# Side-chain swaps in a minibinder against a Streptomyces lipoprotein

Target, a lipoprotein from Streptomyces: MDGLDRTRGVRLRRSAVAALALSGMLAGCGLGEPKQTYEQAYEAMRPDAMAAMKEAWPGVEMEKDSRGTEECGGLDISADKDASKLSAHVTYRGNTRPGDERSLAELARAAGKRLMERGWRSGVEGRIPDEEGLKFSVKSSSRVRLQMEKPGVHGWVVVLVHADEPNDYGVSMSVSTKCLRNPAWGKGEEG

Starting minibinder: MSLRQRERDARLARLQRAIYRYQPRLTDTQVDFLEELVERLVAGESEADARAFVAEYDRKHNTPDGPGAGLLRRIIKELFEEARRFRR

Predicted starting complex, target first:
């Protein structure tokens, strides 16, 4: 009856285990099924774009320059389009106010950072040096461009010098959904 | 400068304007691809060969789910329409 009170395991408990696994909240349903419609993605991305423009370029009157939808279905234009999907887009455009002394790159970064705060990230392309997680796909003395993305959507921030107005910079925000489900069409194959 | 060079430059500029109208919504890779397609069309490549080039790009880049796929499809259609106008 000896040895049973050897206290050898006494000193090691770091107790602990408070670490809890986050519950895998698997909300996913329908693996491989496109749940998001192009309209849902459009309505989700548009507030992000508007907030980013408003916060990055305060006082700039941004006007809707273009809006529409695009057909989907690969690049063989003589063959099948995929009528079960659409892509929606909008572009906003404006000019900086007198007294805004930011460079082209600073103006673009201001909008890109606001998009990042809303879950966007720089696109995967670009060998241009990164600063703060942003990649310029174009960076010249007269034009800069950021390429941004978020699940289901893409965005582009462009800042440029106008040929006719070198003291005012043009700013633009373009956002577009991927080719996503069009519920008005998906009743059958047909095209 | 010769008349042929001026005609080629005018065709190139016309096709390039079709790309650049939409450039804010294209990736850099897509712009590079479209510029190469324009060079082929201006050089007189047949529509069949140019479509094969497009099909190869489509296959390599898995474009149906990529950024701007619908826009890219539309631009390619416009480029072929412009190229047909050069070919009497």
């Amino acid at each position: 009856m000896d040895g049973l009170d050897r206290t050898r395991g006494v000193r090691l408990r770091r107790s602990a285990v408070a670490a809890l696994a986050l519950s895998g909240m698997l909300a996913g349903c329908g693996l491989g099924e496109p749940k998001q419609t192009y309209e849902q993605a459009y309505e989700a991305m548009r507030p992000d774009a508007m907030a980013a423009m408003k916060e990055a370029w305060p006082g700039v009157e941004m006007e809707k320059d273009s809006r529409g939808t695009e057909e989907c279905g690969g690049l063989d234009i003589s063959a099948d389009k995929d009528a079960s999907k659409l892509s929606a887009h909008v572009t906003y455009r404006g000019n900086t106010r007198p007294g805004d002394e930011r460079s082209l790159a600073e103006l673009a970064r201001a909008a890109g950072k606001r998009l990042m705060e809303r879950g966007w990230r720089s696109g995967v392309e670009g060998r241009i040096p990164d600063e703060e997680g942003l990649k310029f796909s174009v960076k010249s003395s007269s034009r800069v461009r950021l390429q941004m993305e978020k699940p289901g959507v893409h965005g582009w921030v462009v800042v440029l010098v106008h040929a006719d107005e070198p003291n005012d910079y043009g700013v633009s925000m373009s956002v577009s959904t991927k080719c996503l489900r069009n519920p008005a069409w998906g009743k059958g194959e047909e095209g | 400068m010769s008349l042929r060079q001026r005609e080629r430059d005018a065709r190139l500029a016309r096709l390039q304007r079709a790309i650049y109208r939409y450039q804010p919504r294209l990736t850099d890779t897509q712009v590079d691809f479209l510029e190469e397609l324009v060079e082929r069309l201006v050089a007189g490549e047949s529509e069949a060969d140019a479509r094969a080039f497009v099909a190869e790009y489509d296959r390599k880049h898995n474009t149906p789910d990529g950024p701007g796929a619908g826009l890219l499809r539309r631009i390619i259609k416009e480029l072929f329409e412009e190229a047909r106008r050069f070919r009497r």

All structures and binding outcomes described here were predicted by computation, and none rests on an experimental measurement.

1. The first candidate carried Y57F in helix 3 of the binder, where the tyrosine lay against target L75. The swap was predicted to be neutral, so the starting design remained the template, the best design so far. Phenylalanine kept the contact, suggesting that the ring did not need its hydroxyl.

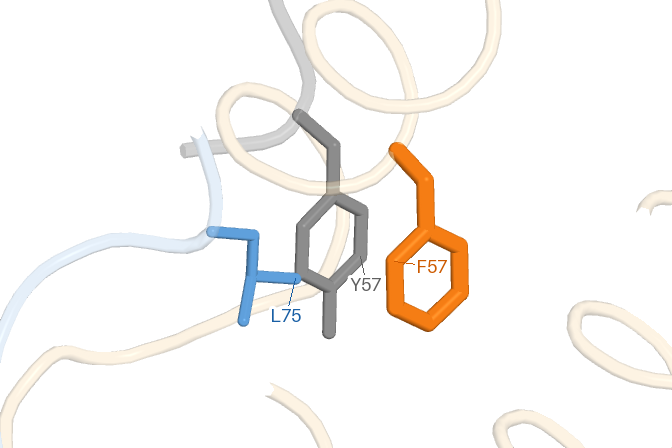
Binder swap Y57F beside target L75, with the old side chain gray, the new one orange and the target residue blue. The close-ups each come from a single predicted structure, whose polar contacts are dashed; some don't hold up in repeat predictions, and the text doesn't count them.

2. In helix 4, A69G removed a methyl group from a residue that only grazed target L75 and C179. The candidate was level with the template by the score and was not kept. Glycine made no steady target contact, so the alanine's slight touches had probably contributed little.

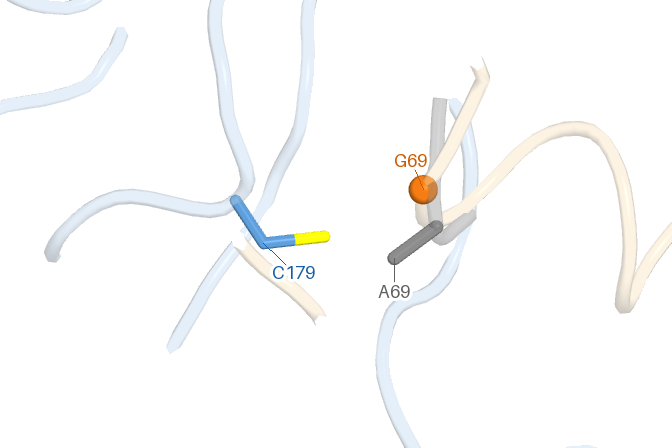
Binder swap A69G with target C179.

3. Two swaps came together: P24V, at a loop proline that brushed target R145, W156, V158 and S174, and R74K, at a helix 4 arginine salt-bridged to target E70. The pair was expected to enhance affinity greatly, and this candidate became the template. V24 packed against target V158 and formed a backbone hydrogen bond to target S174, while K74 scarcely reached E70. Binder D28 also gained contacts with target S137, K139 and R143. Replacing proline frees a backbone NH and may have let the loop fit the target's strands better, although neither swap was tested alone.

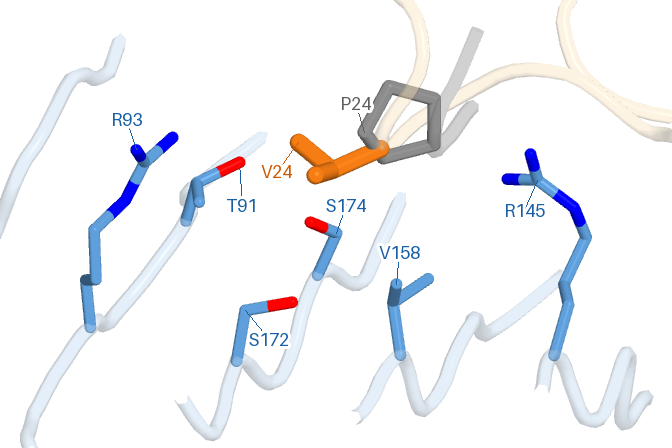
Binder swap P24V among target T91, R93, R145, V158, S172 and S174.

4. L71P replaced a helix 4 leucine that now made only glancing contact with target E70. Predicted affinity hardly moved, and the template stood. Proline touched E70 just as lightly. It usually disrupts helices, but may have been tolerated because it lay near the start of this one.

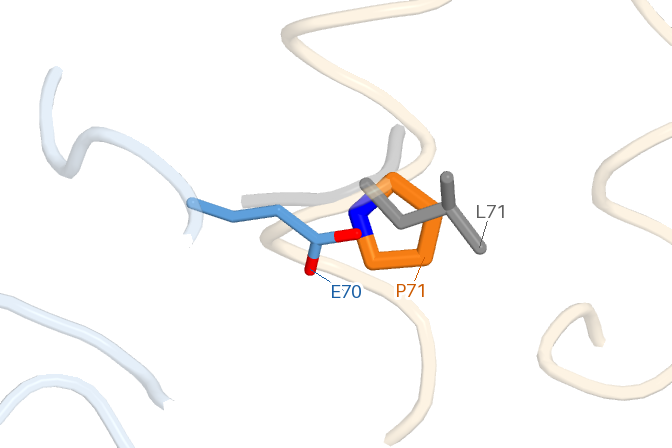
Binder swap L71P next to target E70.

5. D65H altered a loop aspartate whose backbone hydrogen-bonded to target H154. This candidate was inferior by the score and was dropped. Histidine lost that bond and only skimmed target K85 and K178. An acidic side chain may have suited a loop near these lysines better.

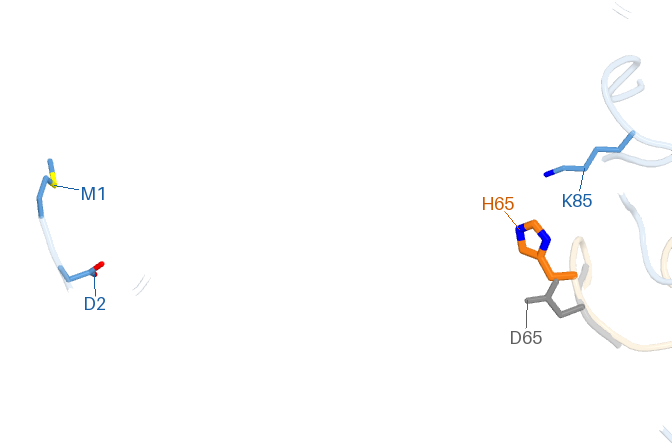
Binder swap D65H with target M1, D2 and K85.

6. The next candidate combined T27S, at a loop residue resting on target E125, with I76F, at a helix 4 residue packed against target L75 and I77. The combination was predicted to be strongly deleterious and was discarded. S27 made only faint contacts with target R145, Q147 and W156, while F76 retained L75 alone. The ring may have fitted poorly, or serine may have loosened the loop; the effects could not be separated.

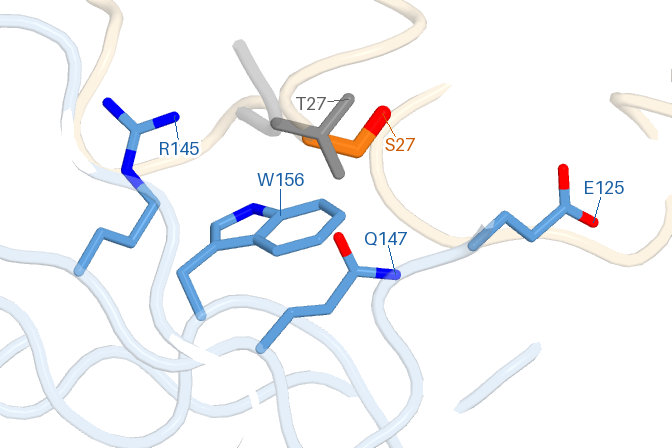
Binder swap T27S near target E125, R145, Q147 and W156.

7. T29N changed a helix 2 threonine that hydrogen-bonded to target E125 through both backbone and side chain. No appreciable change in affinity was expected, and threonine stayed. Asparagine barely reached E125, which implied that those bonds were worth little, perhaps because water could replace them.

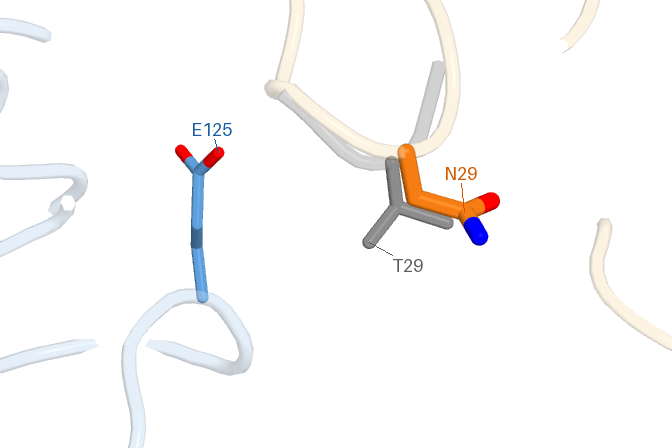
Binder swap T29N beside target E125.

8. E35D shortened a helix 2 glutamate salt-bridged to target K139, and F80L replaced a helix 4 ring lying on target I77. By the score, the candidate was far inferior, and neither swap was retained. D35 had no steady partner, and L80 only grazed I77. Lost reach at either position could have accounted for the decline.

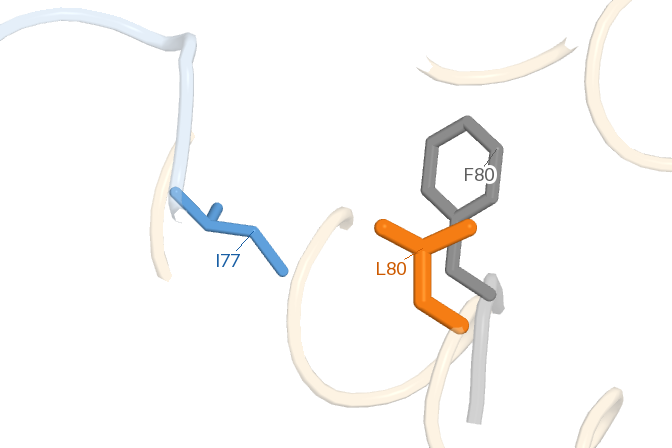
Binder swap F80L with target I77.

9. D28V removed a helix 2 aspartate that engaged target S137 and K139 and formed salt bridges with target R143 and R145. The swap was predicted to be neutral and was not adopted. Valine kept none of these interactions and merely brushed target E125. New packing of binder E47 and R51 against target I77 might have compensated, but the contacts did not clearly explain the tolerance.

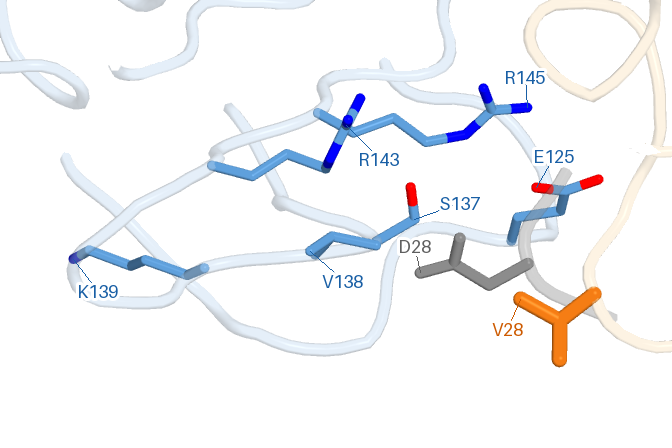
Binder swap D28V among target E125, S137, V138, K139, R143 and R145.

10. With T29Y, an aromatic ring replaced the threonine bonded to target E125. The candidate scored about the same as the template, which was retained. Tyrosine found no lasting target contact, again suggesting that the hydrogen bonds at this position were dispensable.

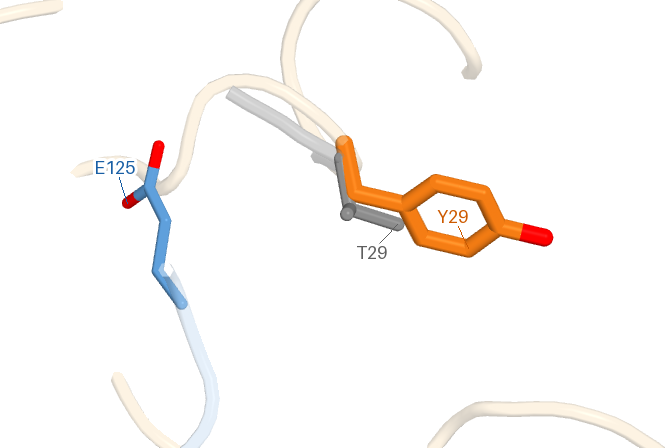
Binder swap T29Y beside target E125.

11. V31R placed arginine in helix 2, where valine had lightly touched target K139 and R145. It was expected to reduce affinity and was rejected. The new side chain lay close to target R143, making repulsion from this basic patch a likely cause.

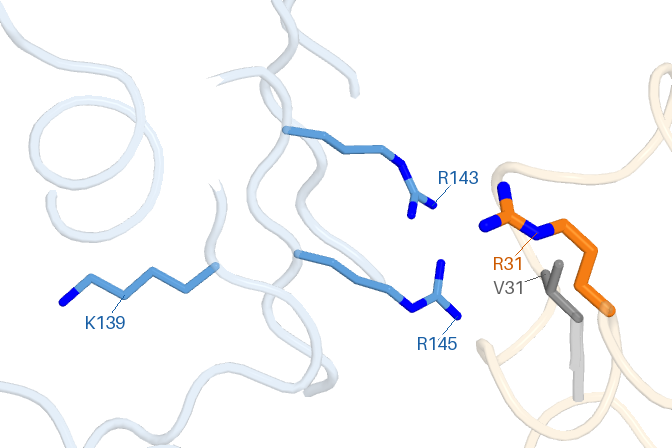
Binder swap V31R with target K139, R143 and R145.

12. V24M changed the loop valine that contacted target V158 and S174, while T29H changed the threonine bonded to target E125. Together they were predicted to be deleterious, so the template held. M24 instead packed against target S172 and bonded through its backbone to target R145; H29 had no steady contact. Because position 29 had tolerated other swaps, the longer methionine was the likelier cause, though it was not tested alone.

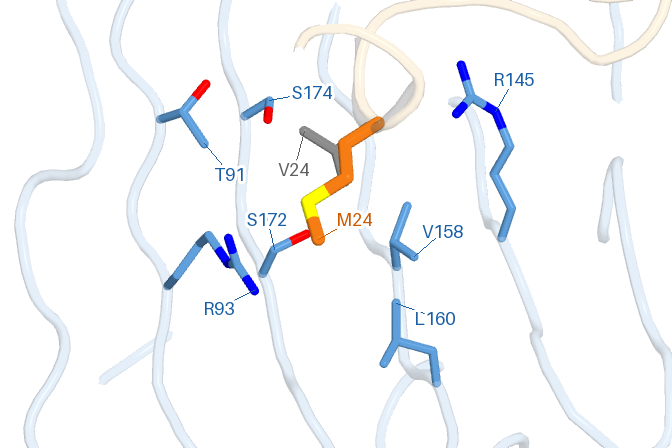
Binder swap V24M among target T91, R93, R145, V158, L160, S172 and S174.

13. R25Q replaced a loop arginine that formed a salt bridge with target E70 and contacted target H89 and S174. Alongside it, D32W replaced a helix 2 aspartate paired with target K139. A large reduction in affinity was expected, and both were discarded. Q25 hydrogen-bonded to target H89 and T91, whereas W32 found no stable partner. Losing either salt bridge, or both, plausibly caused the drop.

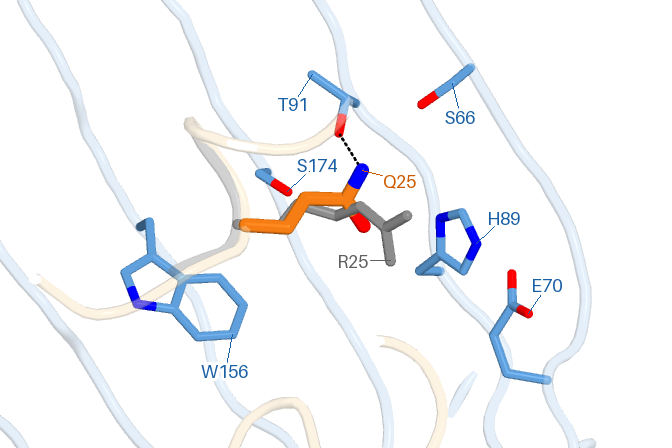
Binder swap R25Q with target S66, E70, H89, T91, W156 and S174.

14. L26M, at a loop residue whose backbone bonded to target R145, accompanied V54I, at a helix 3 residue touching target L75. The pair was predicted to be neutral and was not carried forward. Both contacts survived, and M26 added a backbone bond to target W156. These conservative swaps apparently preserved the fit, although opposing effects could have cancelled.

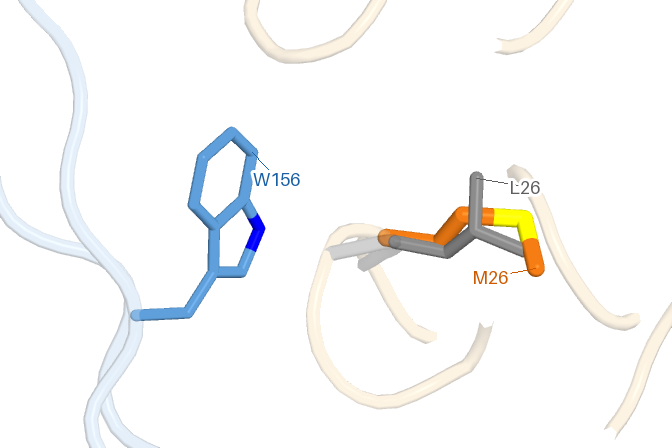
Binder swap L26M next to target W156.

15. R73M removed a helix 4 arginine that lay against target G73 and hydrogen-bonded to the backbone of target G74 and A79. The candidate was markedly inferior by the score, and arginine stayed. Methionine packed against target L75, D76 and I77, but its side chain could not donate hydrogen bonds. Binder R51 also lost its links to target D76 and S78. This target loop evidently needed polar anchoring that nonpolar packing did not replace.

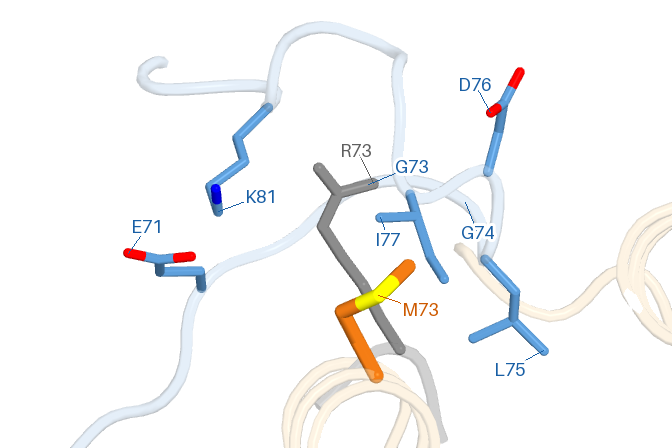
Binder swap R73M among target E71, G73, G74, L75, D76, I77 and K81.

16. D58E lengthened a helix 3 aspartate that packed against target L75 and hydrogen-bonded to its backbone. The swap was predicted to be beneficial, giving a new template. Glutamate kept both interactions. Binder E47 and R51 gained packing against target I77 as binder I76 lost it, and binder R73 reached target C72. The extra methylene may have allowed the same hydrogen bond with less strain.

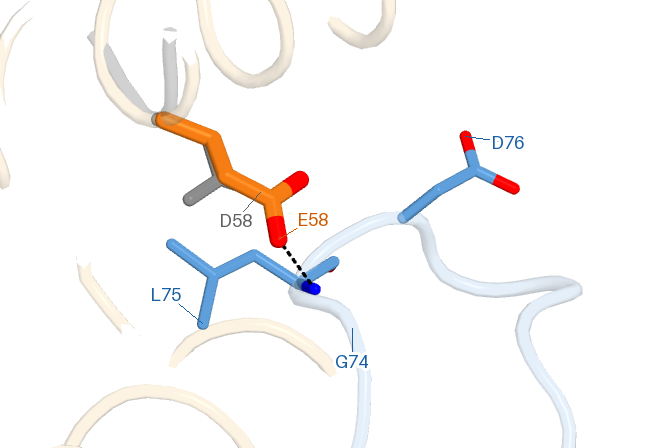
Binder swap D58E with target G74, L75 and D76.

17. L26V substituted the loop leucine whose backbone bonded to target R145. It was expected to reduce affinity sharply and was not kept. Valine made backbone bonds to target R145 and W156, just as the tolerated methionine had, so these contacts did not explain the result. Branching at the β-carbon may have disfavored the loop's conformation.

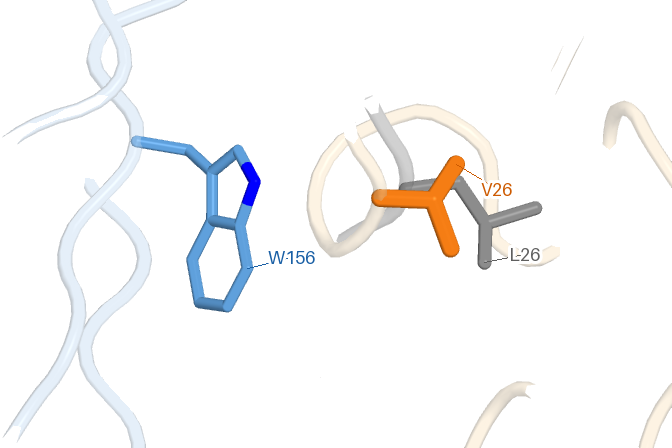
Binder swap L26V next to target W156.

The best design carried P24V, D58E and R74K. It was far superior to the start by the score, and its interface was predicted with confidence.

Final minibinder: MSLRQRERDARLARLQRAIYRYQVRLTDTQVDFLEELVERLVAGESEADARAFVAEYERKHNTPDGPGAGLLRKIIKELFEEARRFRR

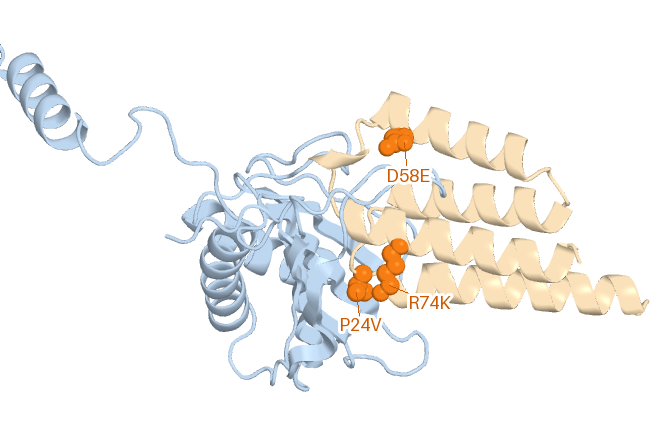
The final complex, with the target pale blue, the binder pale orange and the side chains that differ from the start as orange spheres.

Overall, the predictions favored a binder that held two regions of the target. At the first, the loop bearing target L75 and I77, binder V54, Y57, L72, I76 and F80 supplied a nonpolar surface. Polar anchors surrounded it: binder R51 paired with target D76, while R73 and E58 bonded to the target backbone. Arginine was strongly preferred to methionine at position 73, and glutamate was preferred to aspartate at 58.

At the second region, the target's strands, binder residues 23, 24 and 26 made backbone hydrogen bonds. The favored designs had valine at 24, arginine at 25 facing target E70, leucine or methionine at 26, and acidic residues at 32 and 35 near target K139, although much of this evidence came from paired swaps. Binder positions 28, 29, 69 and 71 tolerated the changes tried, despite the many contacts of D28. The predictions argued against arginine at 31, histidine at 65 and valine at 26, and, less certainly, against enlarging binder I76 or shrinking T27 or F80.